Designing a minibinder against a Sce7726 family protein, one round at a time

The target is a Sce7726 family protein from Herbaspirillum huttiense, and the sequence shown may be only one domain of it.

Target sequence: MNDVQIREALKRFLHAKSNKPRMLIEELRIHNGNSIADVVGIYSFMHGYEIKGEKDKVSRLQRQSHYYSKTFPAVTLVTTSNHLSWALANLPSCWGLLIAEKNSAADIVFKYARKAGHNRDFSQNLALSMLWKDELTNLAKKYLVPLNQKDSREAIANKLAPILKKRDTAAHLAEIIFERYKSSSTI

Starting minibinder, 64 residues: MKKEEWKEKKKGNKILNKMIAFLFKMYSEGIISDEEYDEMFEVLDYIHDKLFEFDEDDFDDFEN

This is the structural model for those sequences.
């Protein structure tokens, strides 16, 4: 079972839940384009889903977990049972663990080994850096934060973070990213 | 949210996740069927959602 098969099945599984996301986004660029999130669910907050197939190496996931933990209020690893012991030993306890398995009909089904908790490593500055400059500028205007014309995206994010509660940052990010992608969604 | 309420909510989440992990272990070891897992997990999942109904408040600053 590879990461592509798991990804396609995950999207169906998340949309079938009673608490379904407003939107699912694939391949969201984070950390100034230095990292790519596999699947992001837009709820009240964003939920990052990292996918590892059966044959994927999990040794890189500790480094990837840093960027996910800094960016998303909630994070879940979606993988196969052969990686569960490593995940329990090496990933933050607030990460959810969702195990993909094939049933007798060869359909991919999911079982939770752990539900995600709130990610305390959430960094307002790094999370805000996923926004485009015009998105950051509009948010800064909403909070009456003075901007210089030459301010970088990082500079705008650094001005915003101290005046926003983490909760408000997380909620604004979910709404702004939803607005960015809703034109490509026909709902 | 008060600091004491946040601590109790965190304890509840930890206990619930231990129950979820045990349920998954029973399923993976074949002690319960796929249908039994789904039925029992639905109850735990509902409790998890209710326990974290105020998850937005978990970002309140208890870290300073």
């Amino acid at each position: 079972m590879n990461d592509v098969q798991i990804r396609e099945a995950l999207k169906r599984f998340l949309h079938a839940k009673s608490n379904k996301p407003r939107m699912l986004i694939e391949e969201l660029r984070i950390h100034n384009g230095n990292s790519i999130a596999d699947v992001v669910g837009i709820y009240s907050f964003m939920h990052g889903y990292e996918i590892k197939g059966e044959k994927d190496k999990v040794s890189r996931l500790q480094r990837q977990s840093h960027y996910y933990s800094k960016t998303f209020p909630a994070v879940t690893l979606v993988t196969t049972s052969n990686h569960l012991s490593w995940a329990l030993a090496n990933l933050p306890s607030c990460w959810g663990l969702l195990i993909a398995e094939k049933n007798s009909a060869a359909d991919i089904v999911f079982k939770y080994a752990r539900k995600a908790g709130h990610n305390r490593d959430f960094s307002q500055n790094l999370a805000l850096s996923m926004l485009w400059k015009d998105e950051l500028t509009n948010l800064a205007k909403k909070y009456l934060v003075p901007l210089n014309q030459k301010d970088s995206r990082e500079a705008i994010a650094n001005k915003l973070a101290p005046i926003l509660k983490k909760r408000d940052t997380a909620a604004h990010l979910a709404e702004i990213i939803f607005e960015r992608y809703k034109s490509s969604s026909t709902i | 949210m008060k600091k004491e309420e946040w601590k109790e909510k965190k304890k509840g989440n930890k206990i619930l996740n231990k129950m979820i992990a045990f349920l998954f272990k029973m399923y993976s070891e074949g002690i319960i069927s796929d249908e039994e897992y789904d039925e029992m997990f639905e109850v735990l999942d509902y409790i998890h959602d209710k326990l974290f109904e105020f998850d937005e408040d978990d970002f309140d600053d208890f870290e300073n």

Every structure and every verdict on binding below comes from computation, not from an experiment.

1. Problem: Are Ile20Gln, on the binder's first helix, and Phe41Ile, on its second, tolerated together without loss of affinity? Solution: No, predicted affinity is lost, and by a wide margin, so the starting design remains the current lead. In that design, Ile20 rests against the target's Tyr112 and Lys115, and Phe41 also covers Tyr112. With both mutations in place, the model can no longer position either residue reliably. A likely reason is that the pair removes greasy and aromatic surface from around Tyr112, since Gln is polar and Ile has no ring. The two changes came together, so the loss can't be assigned to one of them.

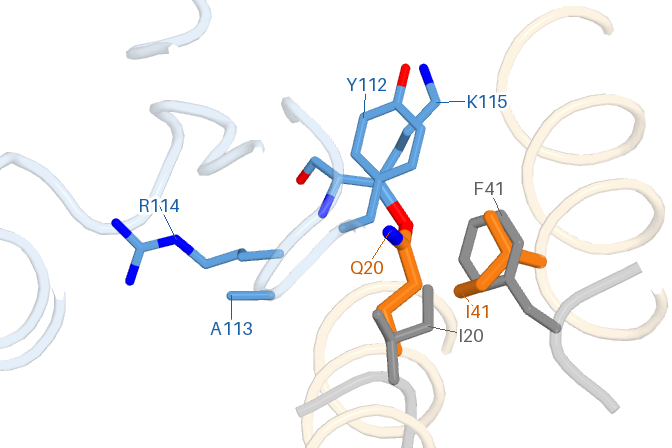
Ile20Gln and Phe41Ile, with the old side chains in gray, the new ones in orange and the target's Tyr112, Ala113, Arg114 and Lys115 in blue. Throughout, dashed lines are the polar contacts of just the one model drawn; the text follows the consensus of the predictions, so the two can differ.

2. Problem: If Asp38Asn and Glu56Ile, both on the second helix, were adopted, would they be worth keeping for binding purposes? Solution: Yes, binding is predicted to improve with them, and the pair becomes the current lead. Asp38 forms a salt bridge with the target's Lys111; Asn38 keeps a hydrogen bond to the same lysine. At position 56, both Glu and Ile lie against the target's Phe45, but Ile is probably the better partner for an aromatic ring because it is greasy and uncharged. Nearby, the binder's Asp60 gains contacts with the target's Lys165 and the backbone of Lys166. The gain belongs to the pair, as neither mutation was tried alone.

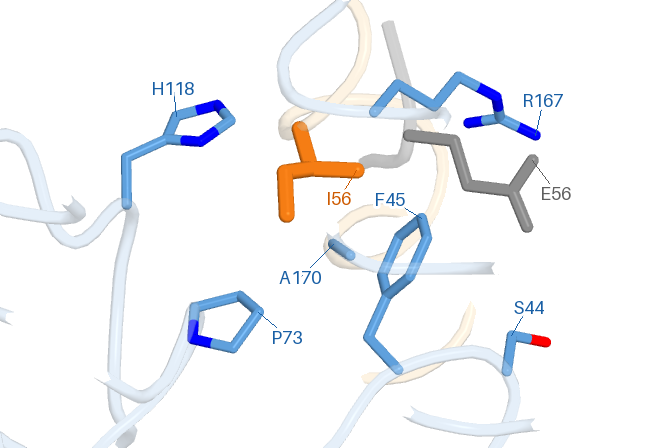
Glu56Ile, drawn with the target's Ser44, Phe45, Pro73, His118, Arg167 and Ala170.

3. Problem: Do Lys7Arg, on the first helix, and Asp58Asn, near the end of the second, compromise binding relative to the current lead? Solution: No, together they are a predicted improvement, and both are carried forward. The contacts offer little explanation. Neither position touches the target consistently before or after the change. Lys7Arg keeps the positive charge, while Asp58Asn removes a negative one. The visible differences are elsewhere: the binder's Phe52 now reaches the target's Phe45, and Asp61 trades a salt bridge with Lys165 for one with Arg167. Whether either shift accounts for the gain is unclear.

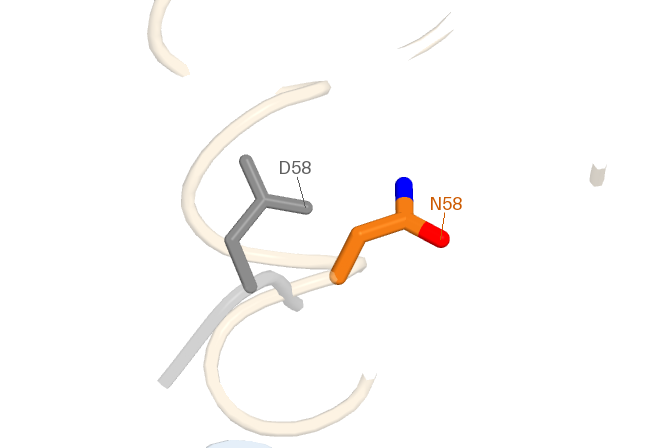
Asp58Asn, with the old binder laid onto the new pose; no target residue lies close enough to be drawn.

4. Problem: How would Tyr27Asp, on the first helix, combined with His48Glu, on the second, change the binder's engagement with the target? Solution: The pair is predicted to weaken engagement, so the current lead stays. Tyr27 hydrogen-bonds to the target's Glu101 and lies along both Glu101 and Lys111. Asp27 makes a salt bridge with Lys111 but loses Glu101, plausibly because two negative charges repel. Glu48 still covers the target's Lys115, as His48 did, and adds a salt bridge to it. Two new salt bridges therefore come with a worse prediction, though the pairing leaves open which mutation is responsible.

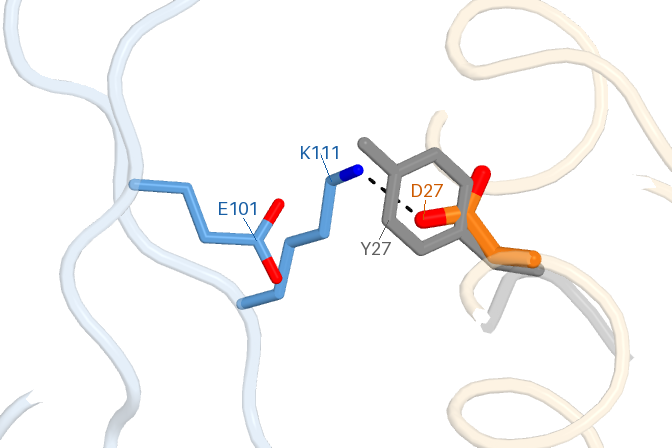
Tyr27Asp, drawn with the target's Glu101 and Lys111.

5. Problem: Pick the right word for the binding of the variant with Asn17Ser, on the first helix, and Phe41Tyr, on the second: stronger or weaker? Solution: Neither; the two are predicted to be about equal, and the current lead is kept. Asn17 hydrogen-bonds to the backbone of the target's Lys115 and rests on that residue, whereas the smaller Ser17 only grazes it. Tyr41 covers the target's Tyr112 just as Phe41 does, which fits the idea that an aromatic ring is what matters there. The hydrogen bond from the binder's Asn38 to Lys111 also disappears, without a visible penalty overall.

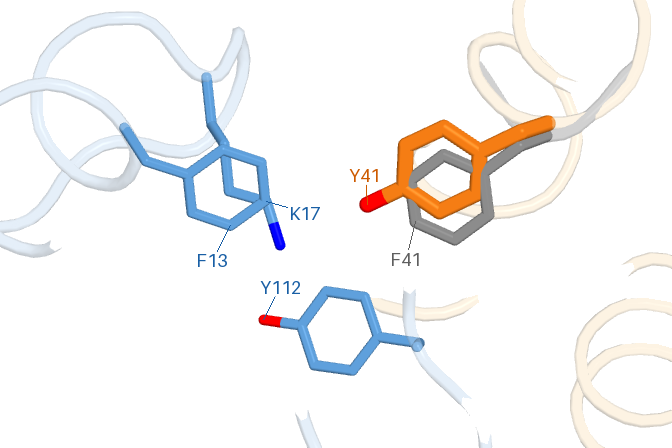
Phe41Tyr, drawn with the target's Phe13, Lys17 and Tyr112.

6. Problem: Is Glu53His, in the middle of the second helix, tolerated without loss of affinity? Solution: Yes, and predicted affinity even improves, so His53 joins the current lead. As the only mutation in this round, it can be credited with the change. Glu53 makes only marginal contact with the target's Asn19, Tyr43 and Phe45. His53 hydrogen-bonds to Asn19 and lies against Tyr43 and Phe45, probably because its ring suits aromatic neighbors better than a charged chain does. Around it, the binder's Ile56 picks up the target's Pro73 and His118, and Asp57 gains a hydrogen bond to Ser44.

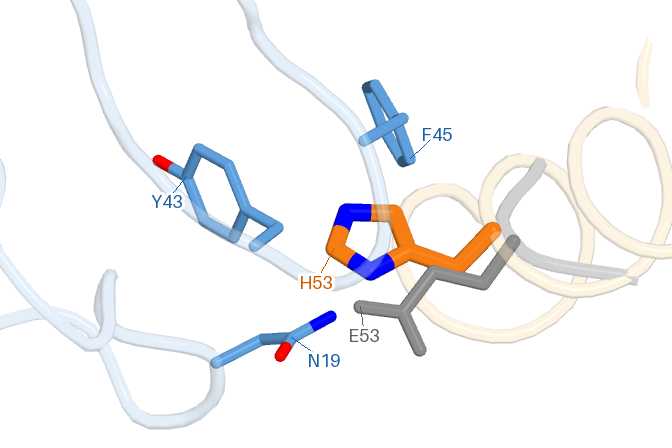
Glu53His, drawn with the target's Asn19, Tyr43 and Phe45.

7. Problem: If Asn17Glu, on the first helix, and Asn64Asp, at the binder's last residue, were adopted, would they be worth keeping for binding purposes? Solution: Not especially; predicted binding barely changes, and the current lead stays. Glu17 gives up the hydrogen bond and packing that Asn17 has at the target's Lys115, and makes only light contact with Ala116 and Gly117. Position 64 has no lasting contact with the target in either form. As with Ser17, losing the Asn17 contacts appears to cost little, which suggests that this position contributes modestly.

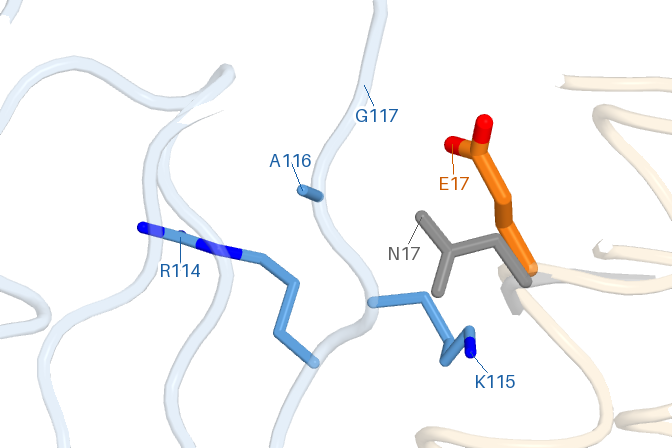
Asn17Glu, drawn with the target's Arg114, Lys115, Ala116 and Gly117.

8. Problem: Does combining Asn17Glu with Phe59Glu, near the end of the second helix, compromise binding relative to the current lead? Solution: Yes, it is predicted to compromise it, and the lead is unchanged. Phe59 lies against the target's His118 and Lys166; Glu59 keeps only His118. Several neighboring contacts go too: the binder's Asp49 loses its salt bridge with Lys17, His53 leaves Tyr43 and Ile56 leaves Pro73. Since Asn17Glu was roughly neutral in the previous round, suspicion falls on Phe59Glu, which swaps a broad greasy ring for a charged chain.

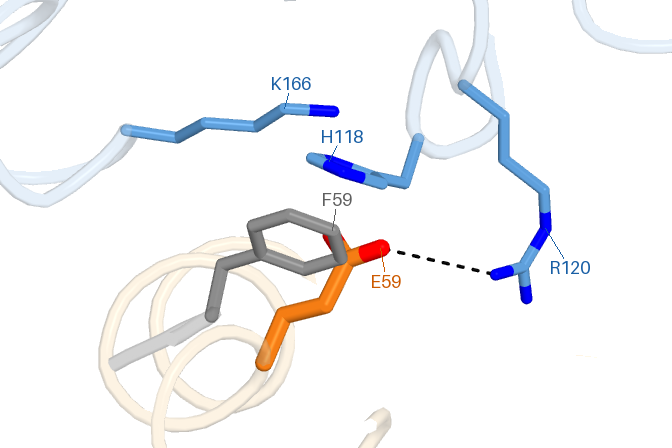
Phe59Glu, drawn with the target's His118, Arg120 and Lys166.

9. Problem: How would Phe41Asp and Phe59Glu, both on the second helix, change the binder's engagement with the target? Solution: They are predicted to weaken it, and the current lead holds. On paper, the new side chains look busy. Asp41 forms salt bridges with the target's Lys17 and Lys115 while still touching Tyr112, and Glu59 pairs with Lys166 and hydrogen-bonds to His118. Yet Asn17 loses its hold on Lys115, and Tyr27 loses its hydrogen bond to Glu101. One inference is that these charges don't make up for two lost aromatic rings, though the round can't divide the blame between them.

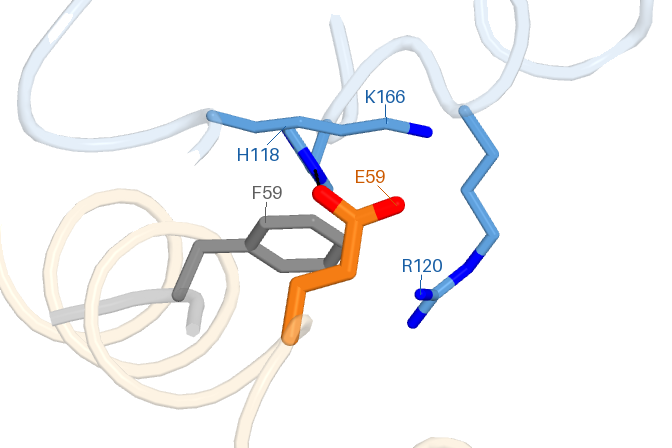
Phe59Glu in the variant that also carries Phe41Asp, drawn with the target's His118, Arg120 and Lys166.

10. Problem: Pick the right word for the binding of the variant with Asp49Gln and Ile56Lys, both on the second helix: stronger or weaker? Solution: Weaker, according to the prediction, so the lead is retained. Asp49 bridges the target's Lys17 and Lys115 and rests on Asn19, while uncharged Gln49 only brushes Lys115, Ala116 and Gly117. Ile56 sits among Phe45, Pro73 and His118; Lys56 finds no stable partner, probably because a charged chain is poorly suited to that greasy patch. The whole binder also shifts, and Asn17 moves from Lys115 to the target's Leu88. The separate effects of the two mutations remain unknown.

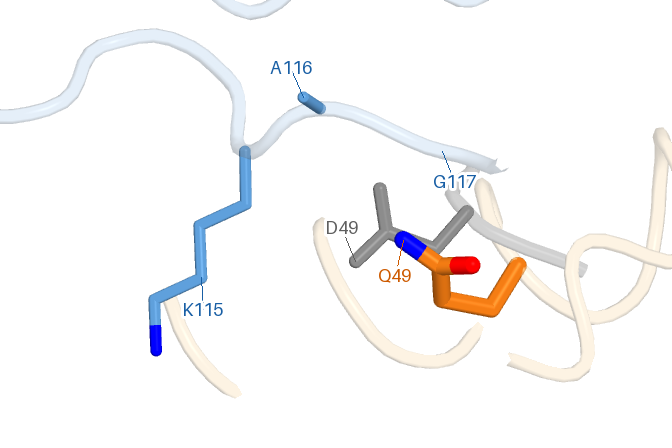
Asp49Gln, with the old binder laid onto the new pose and the target's Lys115, Ala116 and Gly117 drawn.

11. Problem: Are Lys10Asp and Asn17Asp, both on the first helix, tolerated together without loss of affinity? Solution: No, affinity is predicted to drop, and the current lead stands. This is surprising at position 10, where Lys10 sits near the target's Arg120, a like charge, and Asp10 forms a salt bridge with it instead. Asp17 merely skims Lys115, but Ser17 and Glu17 lost similar contacts at no clear cost. Elsewhere, the binder's Tyr46 leaves the target's Ser18, and Asp49 loses its salt bridge with Lys17. The contacts don't settle why the pair does worse.

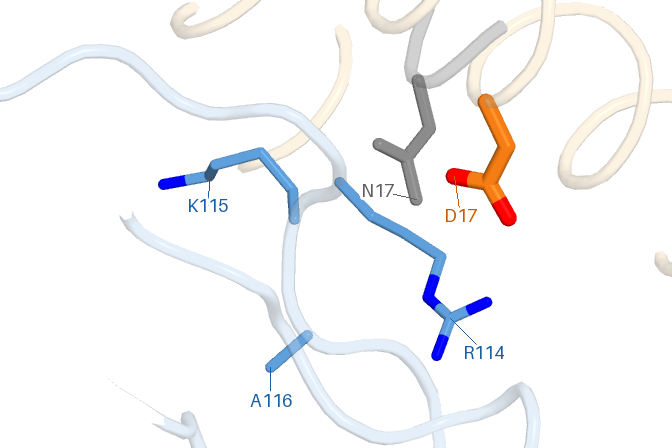
Asn17Asp, drawn with the target's Arg114, Lys115 and Ala116.

12. Problem: If Ser28Lys, on the first helix, and Asp57Glu, on the second, were adopted, would they be worth keeping for binding purposes? Solution: Not especially; binding is predicted to stay about level, and neither is carried forward. Ser28 has no lasting target contact, whereas Lys28 forms a salt bridge with the target's Glu101. Glu57 keeps Asp57's hydrogen bond to Ser44 and also rests against it, as might be expected from a longer side chain with the same charge. The extra contacts bring no visible benefit.

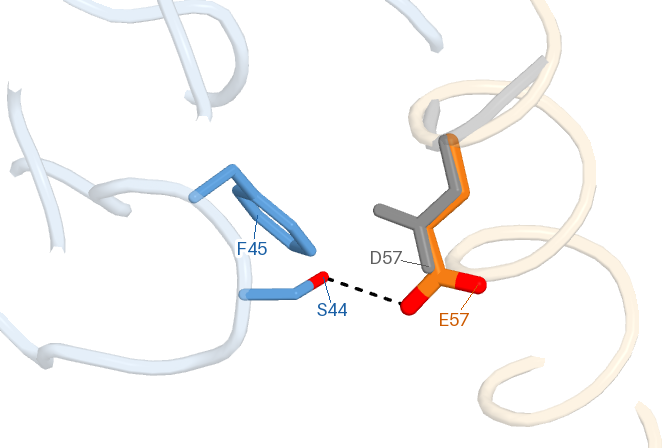
Asp57Glu, drawn with the target's Ser44 and Phe45.

13. Problem: Do Asp45Lys and Phe52Ile, both on the second helix, compromise binding relative to the current lead? Solution: Yes, they are predicted to compromise it severely, and the lead stays put. Asp45 makes salt bridges with the target's Lys17 and Lys115, so Lys45 probably meets repulsion there. Phe52 nestles among Phe45, Ala74, Ala116, Gly117 and His118. In the variant, the binder adopts a different pose, and neither new residue holds a stable contact. The damage can't be split between the two mutations.

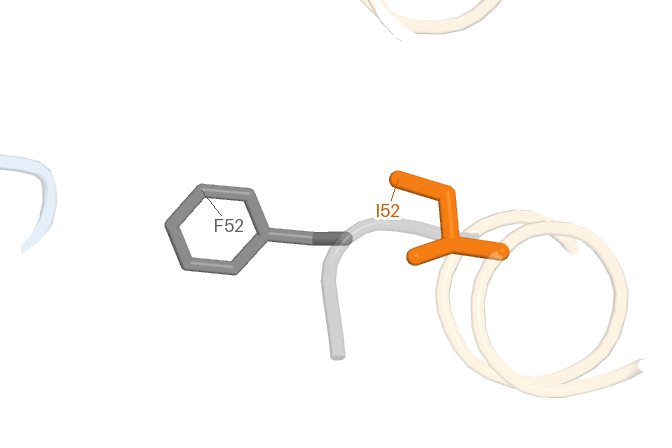
Phe52Ile, with the old binder laid onto the new pose; no target residue lies close enough to be drawn.

14. Problem: How would Asp34Thr, at the start of the second helix, and Glu63Leu, in the tail, change the binder's engagement with the target? Solution: They are predicted to leave it essentially unchanged, and the current lead is kept. Asp34 forms a salt bridge with the target's Lys111 but also sits near Glu101, which carries the same charge. Thr34 barely reaches Lys111. Losing an attraction and a repulsion together may roughly balance out. Glu63 makes only slight contact with Arg120, and Leu63 makes none that lasts.

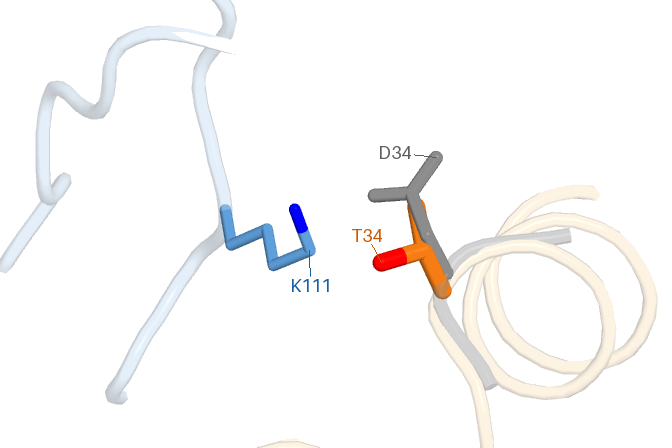
Asp34Thr, drawn with the target's Lys111.

15. Problem: Pick the right word for the binding of the variant with Phe24Asn, on the first helix, and Asp49Glu, on the second: stronger or weaker? Solution: Weaker, and by a large predicted margin, so the lead is untouched. Phe24 fills a site lined by the target's Leu84, Ile99, Lys111, Tyr112 and Ala113. Asn24 keeps just a hydrogen bond to the backbone of Tyr112, probably because it is too small and polar to replace the ring. Glu49 hydrogen-bonds to Asn19 but loses both of Asp49's salt bridges. Tyr27 also lets go of Glu101. Both mutations may contribute.

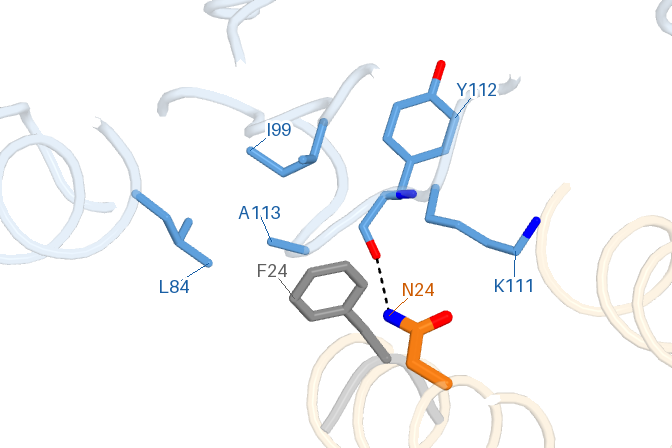
Phe24Asn, drawn with the target's Leu84, Ile99, Lys111, Tyr112 and Ala113.

16. Problem: Is Tyr46Leu, on the second helix, tolerated without loss of affinity? Solution: No, predicted affinity is lost, and Tyr46 stays in the current lead. With no other mutation present, the effect belongs to this one. Tyr46 rests on the target's Ser18, which Leu46 hardly reaches, perhaps because it is smaller and lacks the ring. The neighborhood loosens as well: Asp49 loses its salt bridge with Lys17, His53 leaves Tyr43 and Ile56 leaves Pro73.

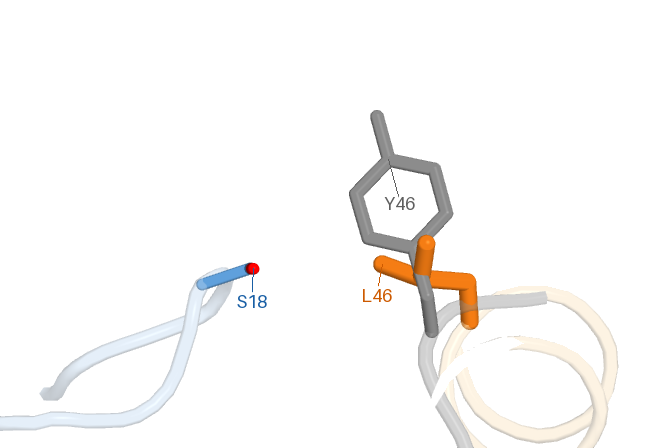
Tyr46Leu, drawn with the target's Ser18.

17. Problem: If Asp60Glu, near the end of the second helix, were adopted, would it be worth keeping for binding purposes? Solution: Not especially; predicted binding barely changes, and the current lead remains. Glu60 still lies against the target's Lys165 and Lys166 and hydrogen-bonds to the backbone of Lys166, adding the backbone of Arg167. The preserved negative charge plausibly explains why the swap is so quiet.

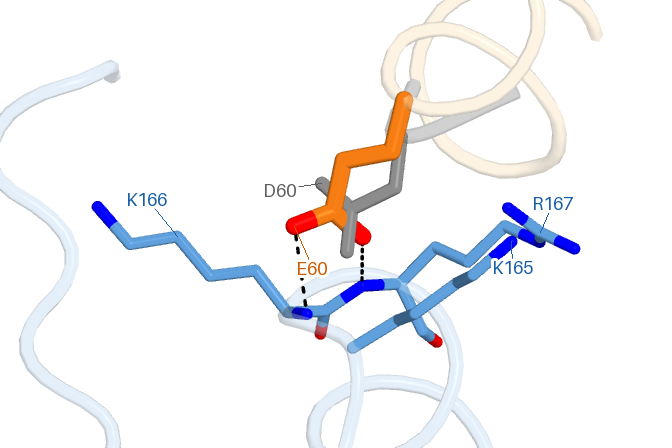
Asp60Glu, drawn with the target's Lys165, Lys166 and Arg167.

The overall best is therefore the lead set in round 6, which carries Lys7Arg, Asp38Asn, Glu53His, Glu56Ile and Asp58Asn. It is predicted to bind far better than the starting design.

Final design: MKKEEWREKKKGNKILNKMIAFLFKMYSEGIISDEEYNEMFEVLDYIHDKLFHFDIDNFDDFEN

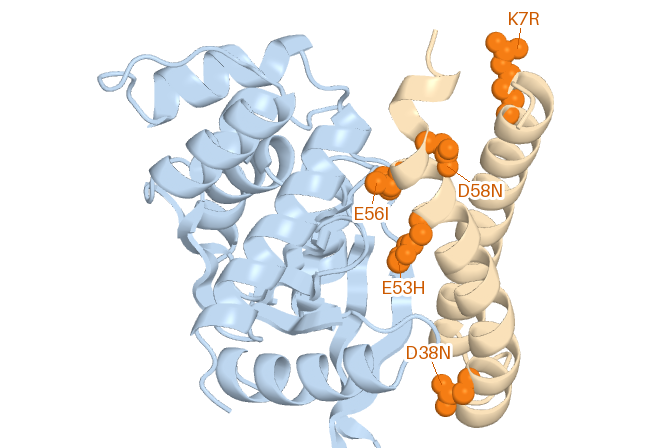
The whole final complex, with the target in pale blue, the binder in pale orange and the side chains that differ from the start as orange spheres.

What this target wants from a binder

The predictions favor a row of aromatic and greasy side chains, framed by acids. On the first helix, Phe24 fills the site around the target's Leu84, Ile99 and Tyr112, while Tyr27 spans Glu101 and Lys111. On the second, position 41 seems to want an aromatic ring over Tyr112: Tyr does as well as Phe, while Ile and Asp appear only in weaker pairs. Phe52, His53, Ile56 and Phe59 cover the patch around Phe45, Pro73 and His118, and Tyr46 sits beside them on Ser18. The evidence is cleanest for His53 and Tyr46, which were tested alone; elsewhere, mutations mostly came in pairs.

The target's lysines favor acids at positions 45 and 49, though neither was tested alone. Position 60 accepts Asp or Glu, and positions 17 and 34 look forgiving.

What to avoid, by these predictions, is trading a buried ring or greasy chain for a charged or small polar one, even when the newcomer gains a salt bridge. A new charge contact is no guarantee of better binding, as Asp10 and Lys28 both show.